# Substitutions in an antibody against a bacterial PIN domain protein

The binder covers a largely helical surface of a bacterial PIN domain-containing protein, where nonpolar side chains lie among charged ones and a short loop adjoins the helices. The binder is an antibody Fv, numbered sequentially along each chain.

Target: MKIVLDTCALIWWSLDPDKLSQSAKDVCHQMETKKNGLVPSISLWEIAIKIKNKKLDLGVDINKYVASLKKSSVVRIVPIDEDLWLESVKLAWDHRDPVDRVVVALAISHQASIITADREIRNFYSDVIW

Starting design: VH: QVQLQESGPGLVKPSETLSLTCTVSGFVSREDLWHWVRQAPGKGLEWLGVITYFELPYYNTPFTSRLTISVDTSKNQFSLKLSSVTAADTAVYYCARQYHNSFDHWGQGTLVTVSS VL: EIVLTQSPDFQSVTPKEKVTITCRASQSVDDDLHWYQQKPDQSPKLLIKHASELVSGIPSRFSGSGSGTDFTLTINSLEAEDAATYYCQQTEERPPTFGQGTKLEIK

Co-folded model of the target and the binder:
Amino acid sequence: MKIVLDTCALIWWSLDPDKLSQSAKDVCHQMETKKNGLVPSISLWEIAIKIKNKKLDLGVDINKYVASLKKSSVVRIVPIDEDLWLESVKLAWDHRDPVDRVVVALAISHQASIITADREIRNFYSDVIW
Amino acid sequence: QVQLQESGPGLVKPSETLSLTCTVSGFVSREDLWHWVRQAPGKGLEWLGVITYFELPYYNTPFTSRLTISVDTSKNQFSLKLSSVTAADTAVYYCARQYHNSFDHWGQGTLVTVSS
Amino acid sequence: EIVLTQSPDFQSVTPKEKVTITCRASQSVDDDLHWYQQKPDQSPKLLIKHASELVSGIPSRFSGSGSGTDFTLTINSLEAEDAATYYCQQTEERPPTFGQGTKLEIK
């Protein structure tokens, strides 16, 4: 079983795990052992744009952050192919945030649970951990 | 029971690098965050930085060019290096554990004096 | 960064009296506000976490209250061993910051 993290859950898991709910922490512990986490590559774009707009401070260069995630092998950063992009648009969901739509499309494609505090995702996708 | 102990030279010359190690004993969780805090004589507490299980540090802004925090998970040790020190860096240096969003365990501290 | 301002900076108090120390945050820290006691030549000791949770082993004369921007540490019946410097700390956002400290002395 695969586990998808949204951008906020990814940041908290890697940098500030006390911000995760207890349920999210417990699943993240299992994910660390099973190495079954997925992160869509658009989440890195979202992080980069938030840093550029001064809405987020990782404390390290984003390239070092990505390298550390890859070194851990716990999560795989999934490139977004044509099929996934198109499936994200086809979702019967009026929520317009493309990052959230890709997160959900990725989770559907893997029959995965999503770790997220985002209420829009929680209201749309049934298998959410928070 | 978690215990932290700072170690390193108590005297450092100006312009050199201050280097300290915090040794952690007892139960250690991947969720724990490891902090460095200092206190100049007669002054308040100044946060320096933190390091995570993923070896990702976050430094307080005034120190970003001089401070390096690293971890050796095989030895349950994390370290601090502060380059180009001056007399203003004379302080007691503490390591501390963050658990459930508060600093629940502190080392006893080590005084580092910067003097010729 | 979030600035924490404590009041008073210093207070000389008589044993058995009630002591109140305040901490004001420059923006909301929700309940991510903690209180530490530091006696001379000792490391800080966590007293209260999350604004109002008394840490196990800390005497019940200590209590904390508040949320958002205004927080209070109360010592209901001061004892001689409570002479120390008290710090508030926020961990809502990075960098975590401390108040400037409140020194309590016994008359």

All structures and outcomes here come from computational prediction, and none is measured in the laboratory. Each design modifies the current lead, which at first is the starting design.

## Heavy-chain Q98N / light-chain E92N

Heavy-chain Gln98 hydrogen-bonds to target Asp18, and light-chain Glu92 bonds through its backbone to target Lys19. What happens when both become asparagine?

Result: Predicted affinity falls sharply, and no reliable binding pose emerges. The shorter heavy-chain Asn98 may not reach Asp18, though either substitution could be responsible.

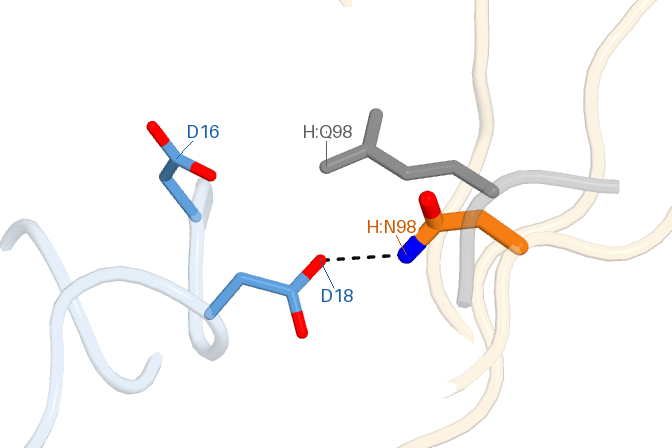
Heavy-chain Q98N near target Asp16 and Asp18, with the old side chain gray, the new one orange and target residues blue. Each close-up shows one of several predicted models, with close polar atoms joined by dashes; the text goes by what most predictions agree on, which may be fewer bonds.

## Light-chain D32I/R94S

Light-chain Asp32 forms a salt bridge with target Lys19. Light-chain Arg94 forms another with target Asp16 and hydrogen-bonds to the backbone of target Leu15. How do uncharged replacements fare?

Result: They are predicted to weaken binding greatly, leaving the antibody's placement uncertain. Removing two charge pairs at once is a plausible cause.

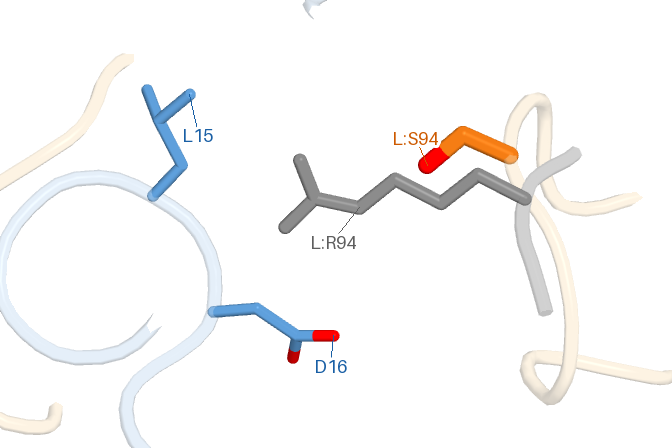
Light-chain R94S beside target Leu15 and Asp16.

## Heavy-chain L33H/L56G

Heavy-chain Leu33 rests on target Pro17, and heavy-chain Leu56 on target Leu15, Tyr65 and Ser68. What do histidine and glycine do here?

Result: The pair is predicted to be very harmful, and no dependable complex is modelled. Glycine has no side chain and histidine is more polar than leucine, so both nonpolar contacts may suffer.

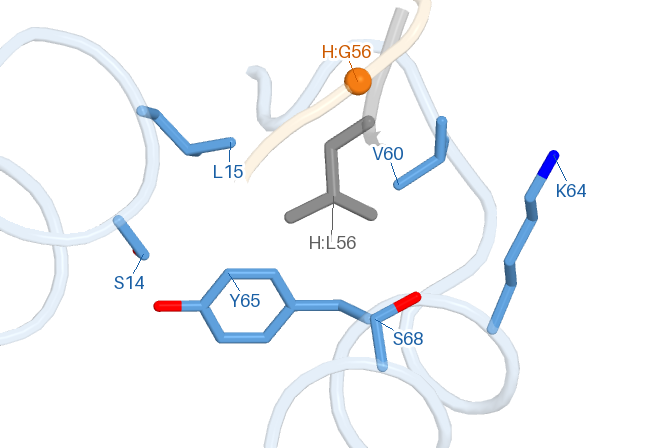
Heavy-chain L56G facing target Leu15, Tyr65 and Ser68.

## Heavy-chain T52V/L56H

Heavy-chain Thr52 and Leu56, both in CDR-H2, touch target Leu15. What follows when valine and histidine take their places?

Result: Predicted affinity falls steeply, with no settled pose. Valine roughly keeps threonine's shape but lacks its hydroxyl, while histidine may fit the nonpolar patch poorly.

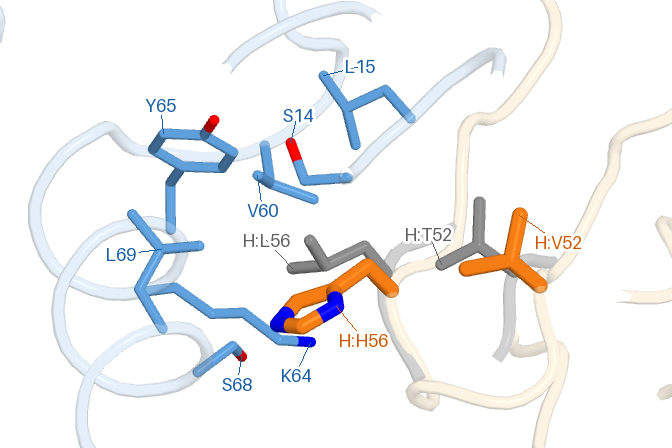
Heavy-chain T52V/L56H near target Ser14, Leu15 and Tyr65.

## Heavy-chain Y58K/H100K

Heavy-chain Tyr58 lies along target Asp57, Leu58 and Gly59, hydrogen-bonding to Asp57. The backbone of heavy-chain His100 bonds to target Asp18. How do lysines fare near these aspartates?

Result: They are predicted to diminish binding severely, and the new contacts cannot be assigned. Opposite charge may be a poor exchange for a flat ring lying against the loop.

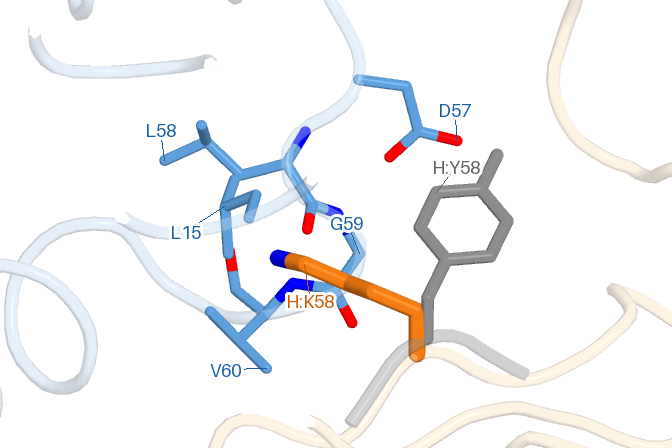
Heavy-chain Y58K beside target Asp57, Leu58 and Gly59.

## Heavy-chain R30E/L56N

Heavy-chain Arg30 forms a salt bridge with target Glu32, while heavy-chain Leu56 meets target Leu15 and Tyr65. What is the effect of glutamate and asparagine?

Result: This design is predicted to weaken binding markedly and has no trustworthy pose. Glutamate could repel Glu32, and asparagine brings a polar amide to a nonpolar contact.

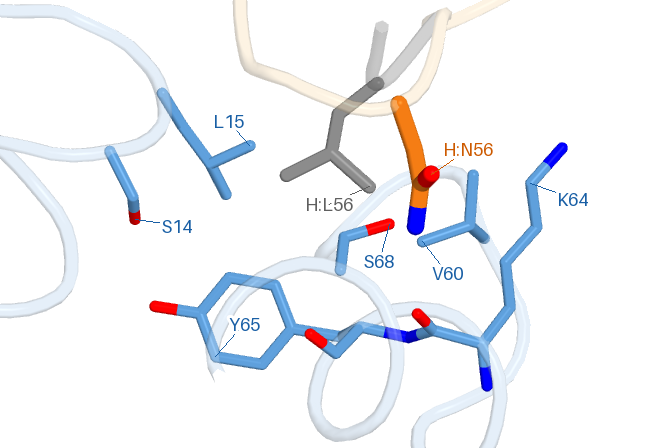
Heavy-chain L56N near target Leu15, Tyr65 and Ser68.

## Heavy-chain T52Y/F54L

Heavy-chain Thr52 touches target Leu15, and heavy-chain Phe54 covers target Trp13, Ser14 and Ser72. What if the first grows and the second shrinks?

Result: Predicted affinity falls a long way, and the binding geometry is unresolved. Tyrosine may crowd the space beside Leu15, but this design cannot separate the substitutions.

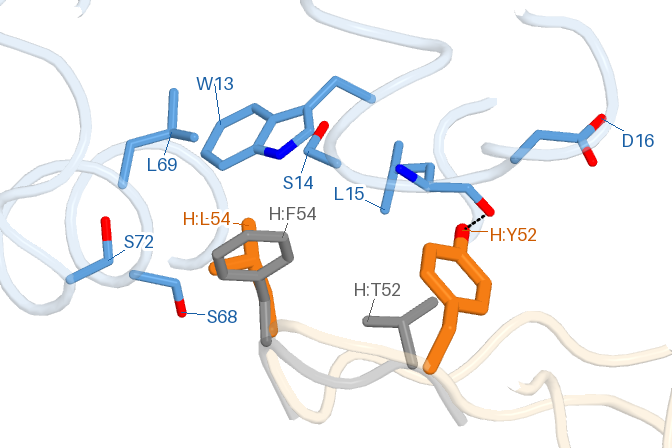
Heavy-chain T52Y/F54L with target Trp13, Ser14, Leu15 and Ser72.

## Heavy-chain L56D / light-chain E92W

Heavy-chain Leu56 sits against target Leu15 and Tyr65, and the backbone of light-chain Glu92 bonds to target Lys19. How do aspartate and tryptophan compare?

Result: Together they are predicted to be highly harmful, yielding no credible pose. Burying aspartate's charge is probably costly, and tryptophan's bulk may contribute.

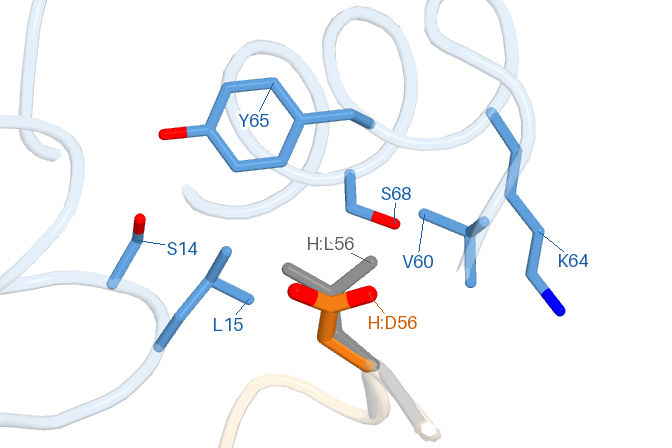
Heavy-chain L56D facing target Leu15, Tyr65 and Ser68.

## Heavy-chain E31L/Y99H

Heavy-chain Glu31 hydrogen-bonds to target His29, while heavy-chain Tyr99 only grazes target Asp18. What comes of replacing both?

Result: The substitutions are predicted to diminish binding greatly, so the starting design remains the current lead. Leucine's side chain cannot hydrogen-bond, but without a reliable pose the cause is unclear.

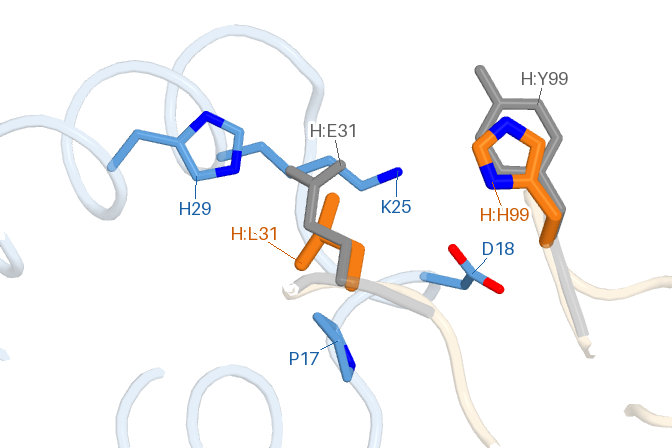
Heavy-chain E31L/Y99H near target Pro17, Asp18 and His29.

## Heavy-chain F54L/H100D

Heavy-chain Phe54 contacts target Trp13, Ser14 and Ser72, and heavy-chain His100 holds target Asp18 through a backbone hydrogen bond. What do leucine and aspartate bring?

Result: Predicted affinity rises, and this design becomes the current lead. Heavy-chain Leu54 keeps Trp13 and Ser14 but leaves Ser72, while heavy-chain Asp100 preserves the backbone bond. These contacts do not explain the gain. Leucine's acceptance here suggests that tyrosine is the greater problem in T52Y/F54L.

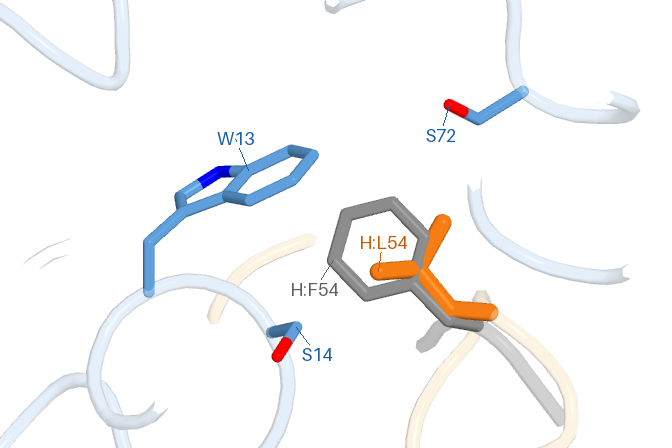
Heavy-chain F54L beside target Trp13, Ser14 and Ser72.

## Heavy-chain E31L/L56V

In the current lead, heavy-chain Glu31 rests on target Pro17, and heavy-chain Leu56 touches target Ser14, Leu15, Tyr65 and Ser68. How do two nonpolar replacements fare?

Result: Predicted affinity falls sharply, with no well-defined complex. Valine may be too short to span the patch, although E31L also appears in an earlier steep loss.

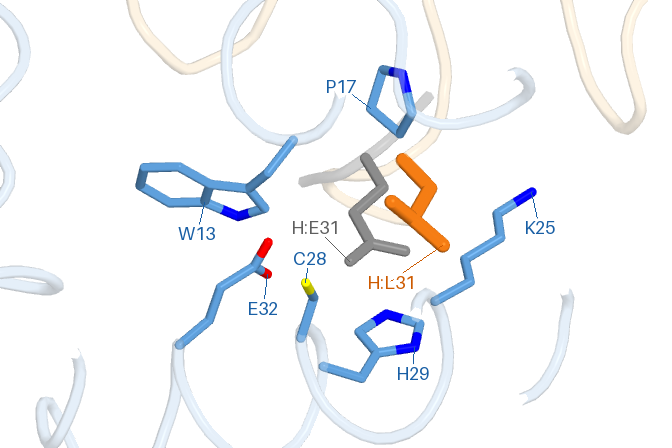
Heavy-chain E31L near target Pro17, Lys25 and His29.

## Heavy-chain Y58R/N101D

Heavy-chain Tyr58 lines the target loop at Asp57. Heavy-chain Asn101 presses against target Asp18 and makes a backbone hydrogen bond to it. What happens when both become charged?

Result: The pair is predicted to weaken binding severely, and its placement is uncertain. Aspartate may repel Asp18, and arginine may not reproduce the ring's packing.

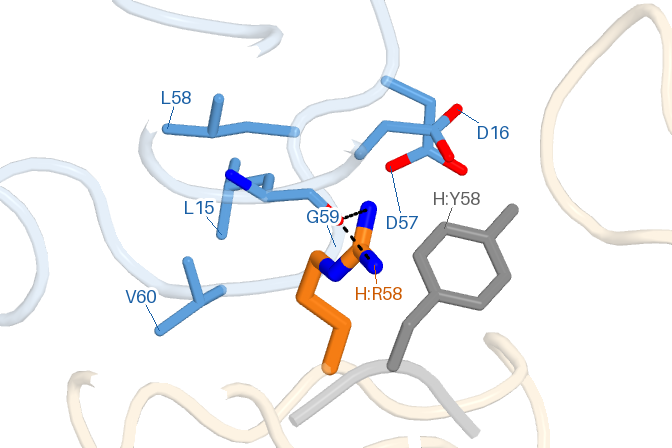
Heavy-chain Y58R along target Asp57, Leu58 and Gly59.

## Heavy-chain E31H/L56I

Heavy-chain Glu31 touches target Pro17, and heavy-chain Leu56 spans target Ser14, Leu15, Tyr65 and Ser68. What do histidine and isoleucine change?

Result: They are predicted to be very harmful. Heavy-chain His31 hydrogen-bonds to target His29 and Glu32, and heavy-chain Arg30 regains a salt bridge with Glu32 that the current lead lacks. However, heavy-chain Ile56 loses target Ser14, heavy-chain Pro57 leaves target Val60, and heavy-chain Glu55 loses its salt bridge with target Lys71. Isoleucine's branching near the backbone may shift CDR-H2, outweighing the new bonds.

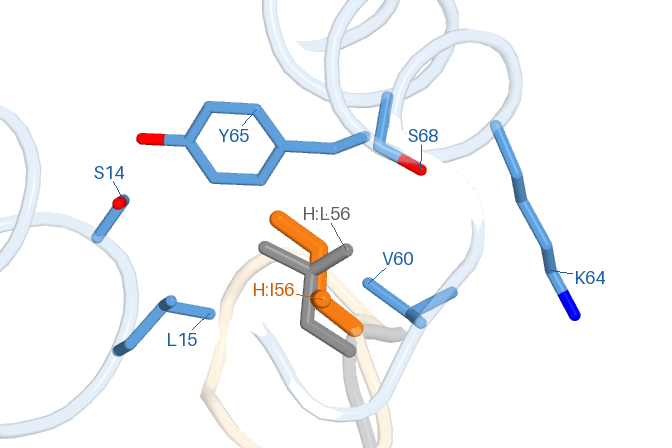
Heavy-chain L56I with target Ser14, Leu15, Val60 and Tyr65.

## Heavy-chain R30W

Heavy-chain Arg30, in CDR-H1, lies against target Glu32. What does tryptophan do in its place?

Result: It is predicted to boost binding and joins F54L/H100D in the current lead. Heavy-chain Trp30 contacts target Trp13, Pro17, Leu20, Cys28, His29 and Glu32, and hydrogen-bonds to His29. Its broad ring probably buries enough surface to outweigh two lost links to target Lys19: the salt bridge from light-chain Asp32 and a backbone hydrogen bond from light-chain Thr91.

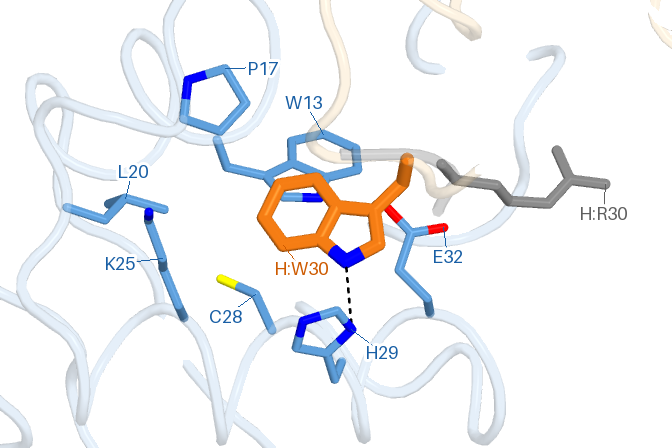
Heavy-chain R30W among target Trp13, Pro17, Leu20, Cys28, His29 and Glu32.

## Heavy-chain S29N/Y58S

Heavy-chain Ser29 brushes target His29, while heavy-chain Tyr58 covers target Asp57 through Gly59. How do asparagine and serine perform?

Result: Predicted affinity falls steeply, and no pose is dependable. Serine keeps a hydroxyl but lacks tyrosine's ring and reach, which probably matters more than the peripheral substitution.

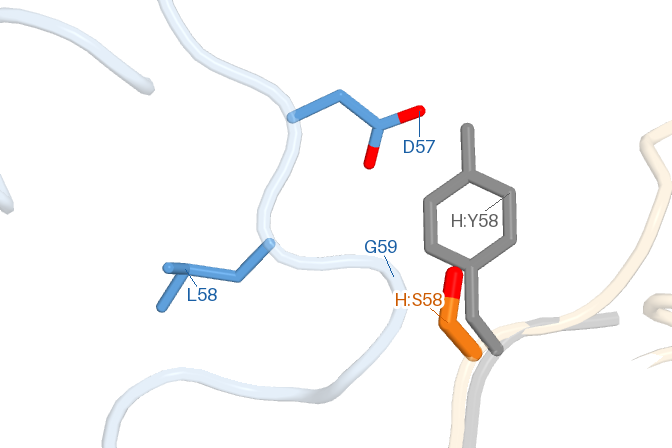
Heavy-chain Y58S beside target Asp57, Leu58 and Gly59.

## Heavy-chain Y53H / light-chain D32L

Neither heavy-chain Tyr53 nor light-chain Asp32 consistently touches the target in the current lead. What follows from replacing them?

Result: The pair is predicted to strengthen binding, and both substitutions carry forward. Heavy-chain His53 rests on target Trp13 and hydrogen-bonds to target Glu32, while heavy-chain Thr52 gains a hydrogen bond to the backbone of target Ser14. Light-chain Leu32 makes no lasting contact. The smaller ring may let CDR-H2 settle closer, although neither substitution is tested alone.

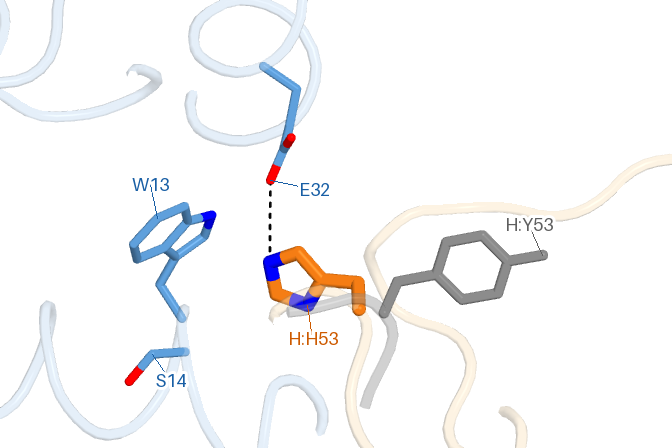
Heavy-chain Y53H near target Trp13, Ser14 and Glu32.

## Heavy-chain T52N

Heavy-chain Thr52 now bonds to the backbone of target Ser14 and touches target Leu15. How does asparagine compare?

Result: It is predicted to be harmless but brings no clear gain, so the current lead keeps threonine. Heavy-chain Asn52 retains the hydrogen bond and loses the Leu15 contact, suggesting that this packing is dispensable.

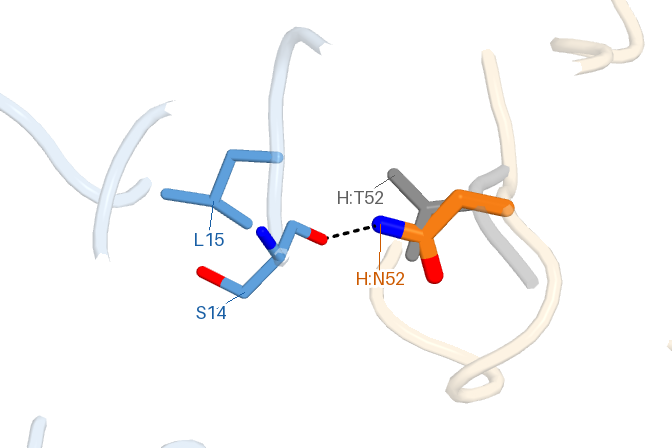
Heavy-chain T52N beside target Ser14 and Leu15.

## Heavy-chain R30W/Y53H/F54L/H100D / light-chain D32L

The best design overall carries these five substitutions. Its predicted affinity is far above that of the start, and its interface is modelled with confidence.

Final design: VH: QVQLQESGPGLVKPSETLSLTCTVSGFVSWEDLWHWVRQAPGKGLEWLGVITHLELPYYNTPFTSRLTISVDTSKNQFSLKLSSVTAADTAVYYCARQYDNSFDHWGQGTLVTVSS VL: EIVLTQSPDFQSVTPKEKVTITCRASQSVDDLLHWYQQKPDQSPKLLIKHASELVSGIPSRFSGSGSGTDFTLTINSLEAEDAATYYCQQTEERPPTFGQGTKLEIK

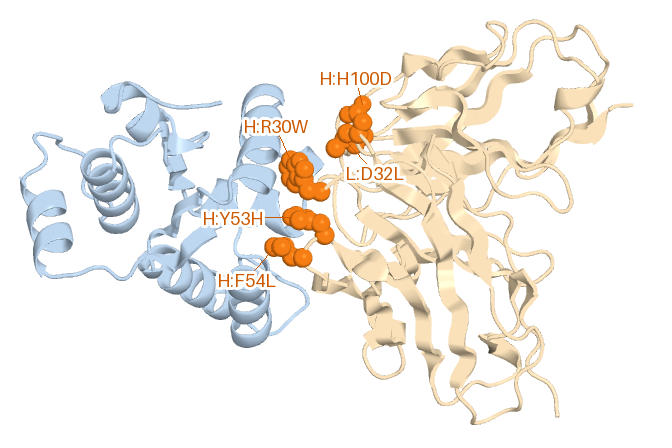
The final complex, with the target pale blue, the binder pale orange and side chains that differ from the start as orange spheres.

## What this target wants from a binder

The predictions favor an interface carried mainly by the heavy chain. The clearest preference is tryptophan at heavy-chain position 30, reaching target Trp13, Pro17 and the helix bearing His29. In CDR-H2, they favor a small hydrogen-bonding residue at 52, histidine at 53 and leucine at 54, all near target Trp13 and Ser14, although the last two are tested only in pairs.

They also favor keeping heavy-chain Leu56 against target Leu15 and Tyr65, and heavy-chain Tyr58 along the target's Asp57 loop. Polar links complete the interface: heavy-chain Glu55 to target Lys71, heavy-chain Gln98, Asp100 and Asn101 to target Asp18, and light-chain Glu92 and Arg94 to target Lys19 and Leu15, respectively.

The predictions argue against replacing heavy-chain Glu31, Leu56 or Tyr58, or putting a bulky ring at heavy-chain position 52. Every such design shows a large predicted loss, even with valine or isoleucine at 56, though each carries a second substitution that may share the blame.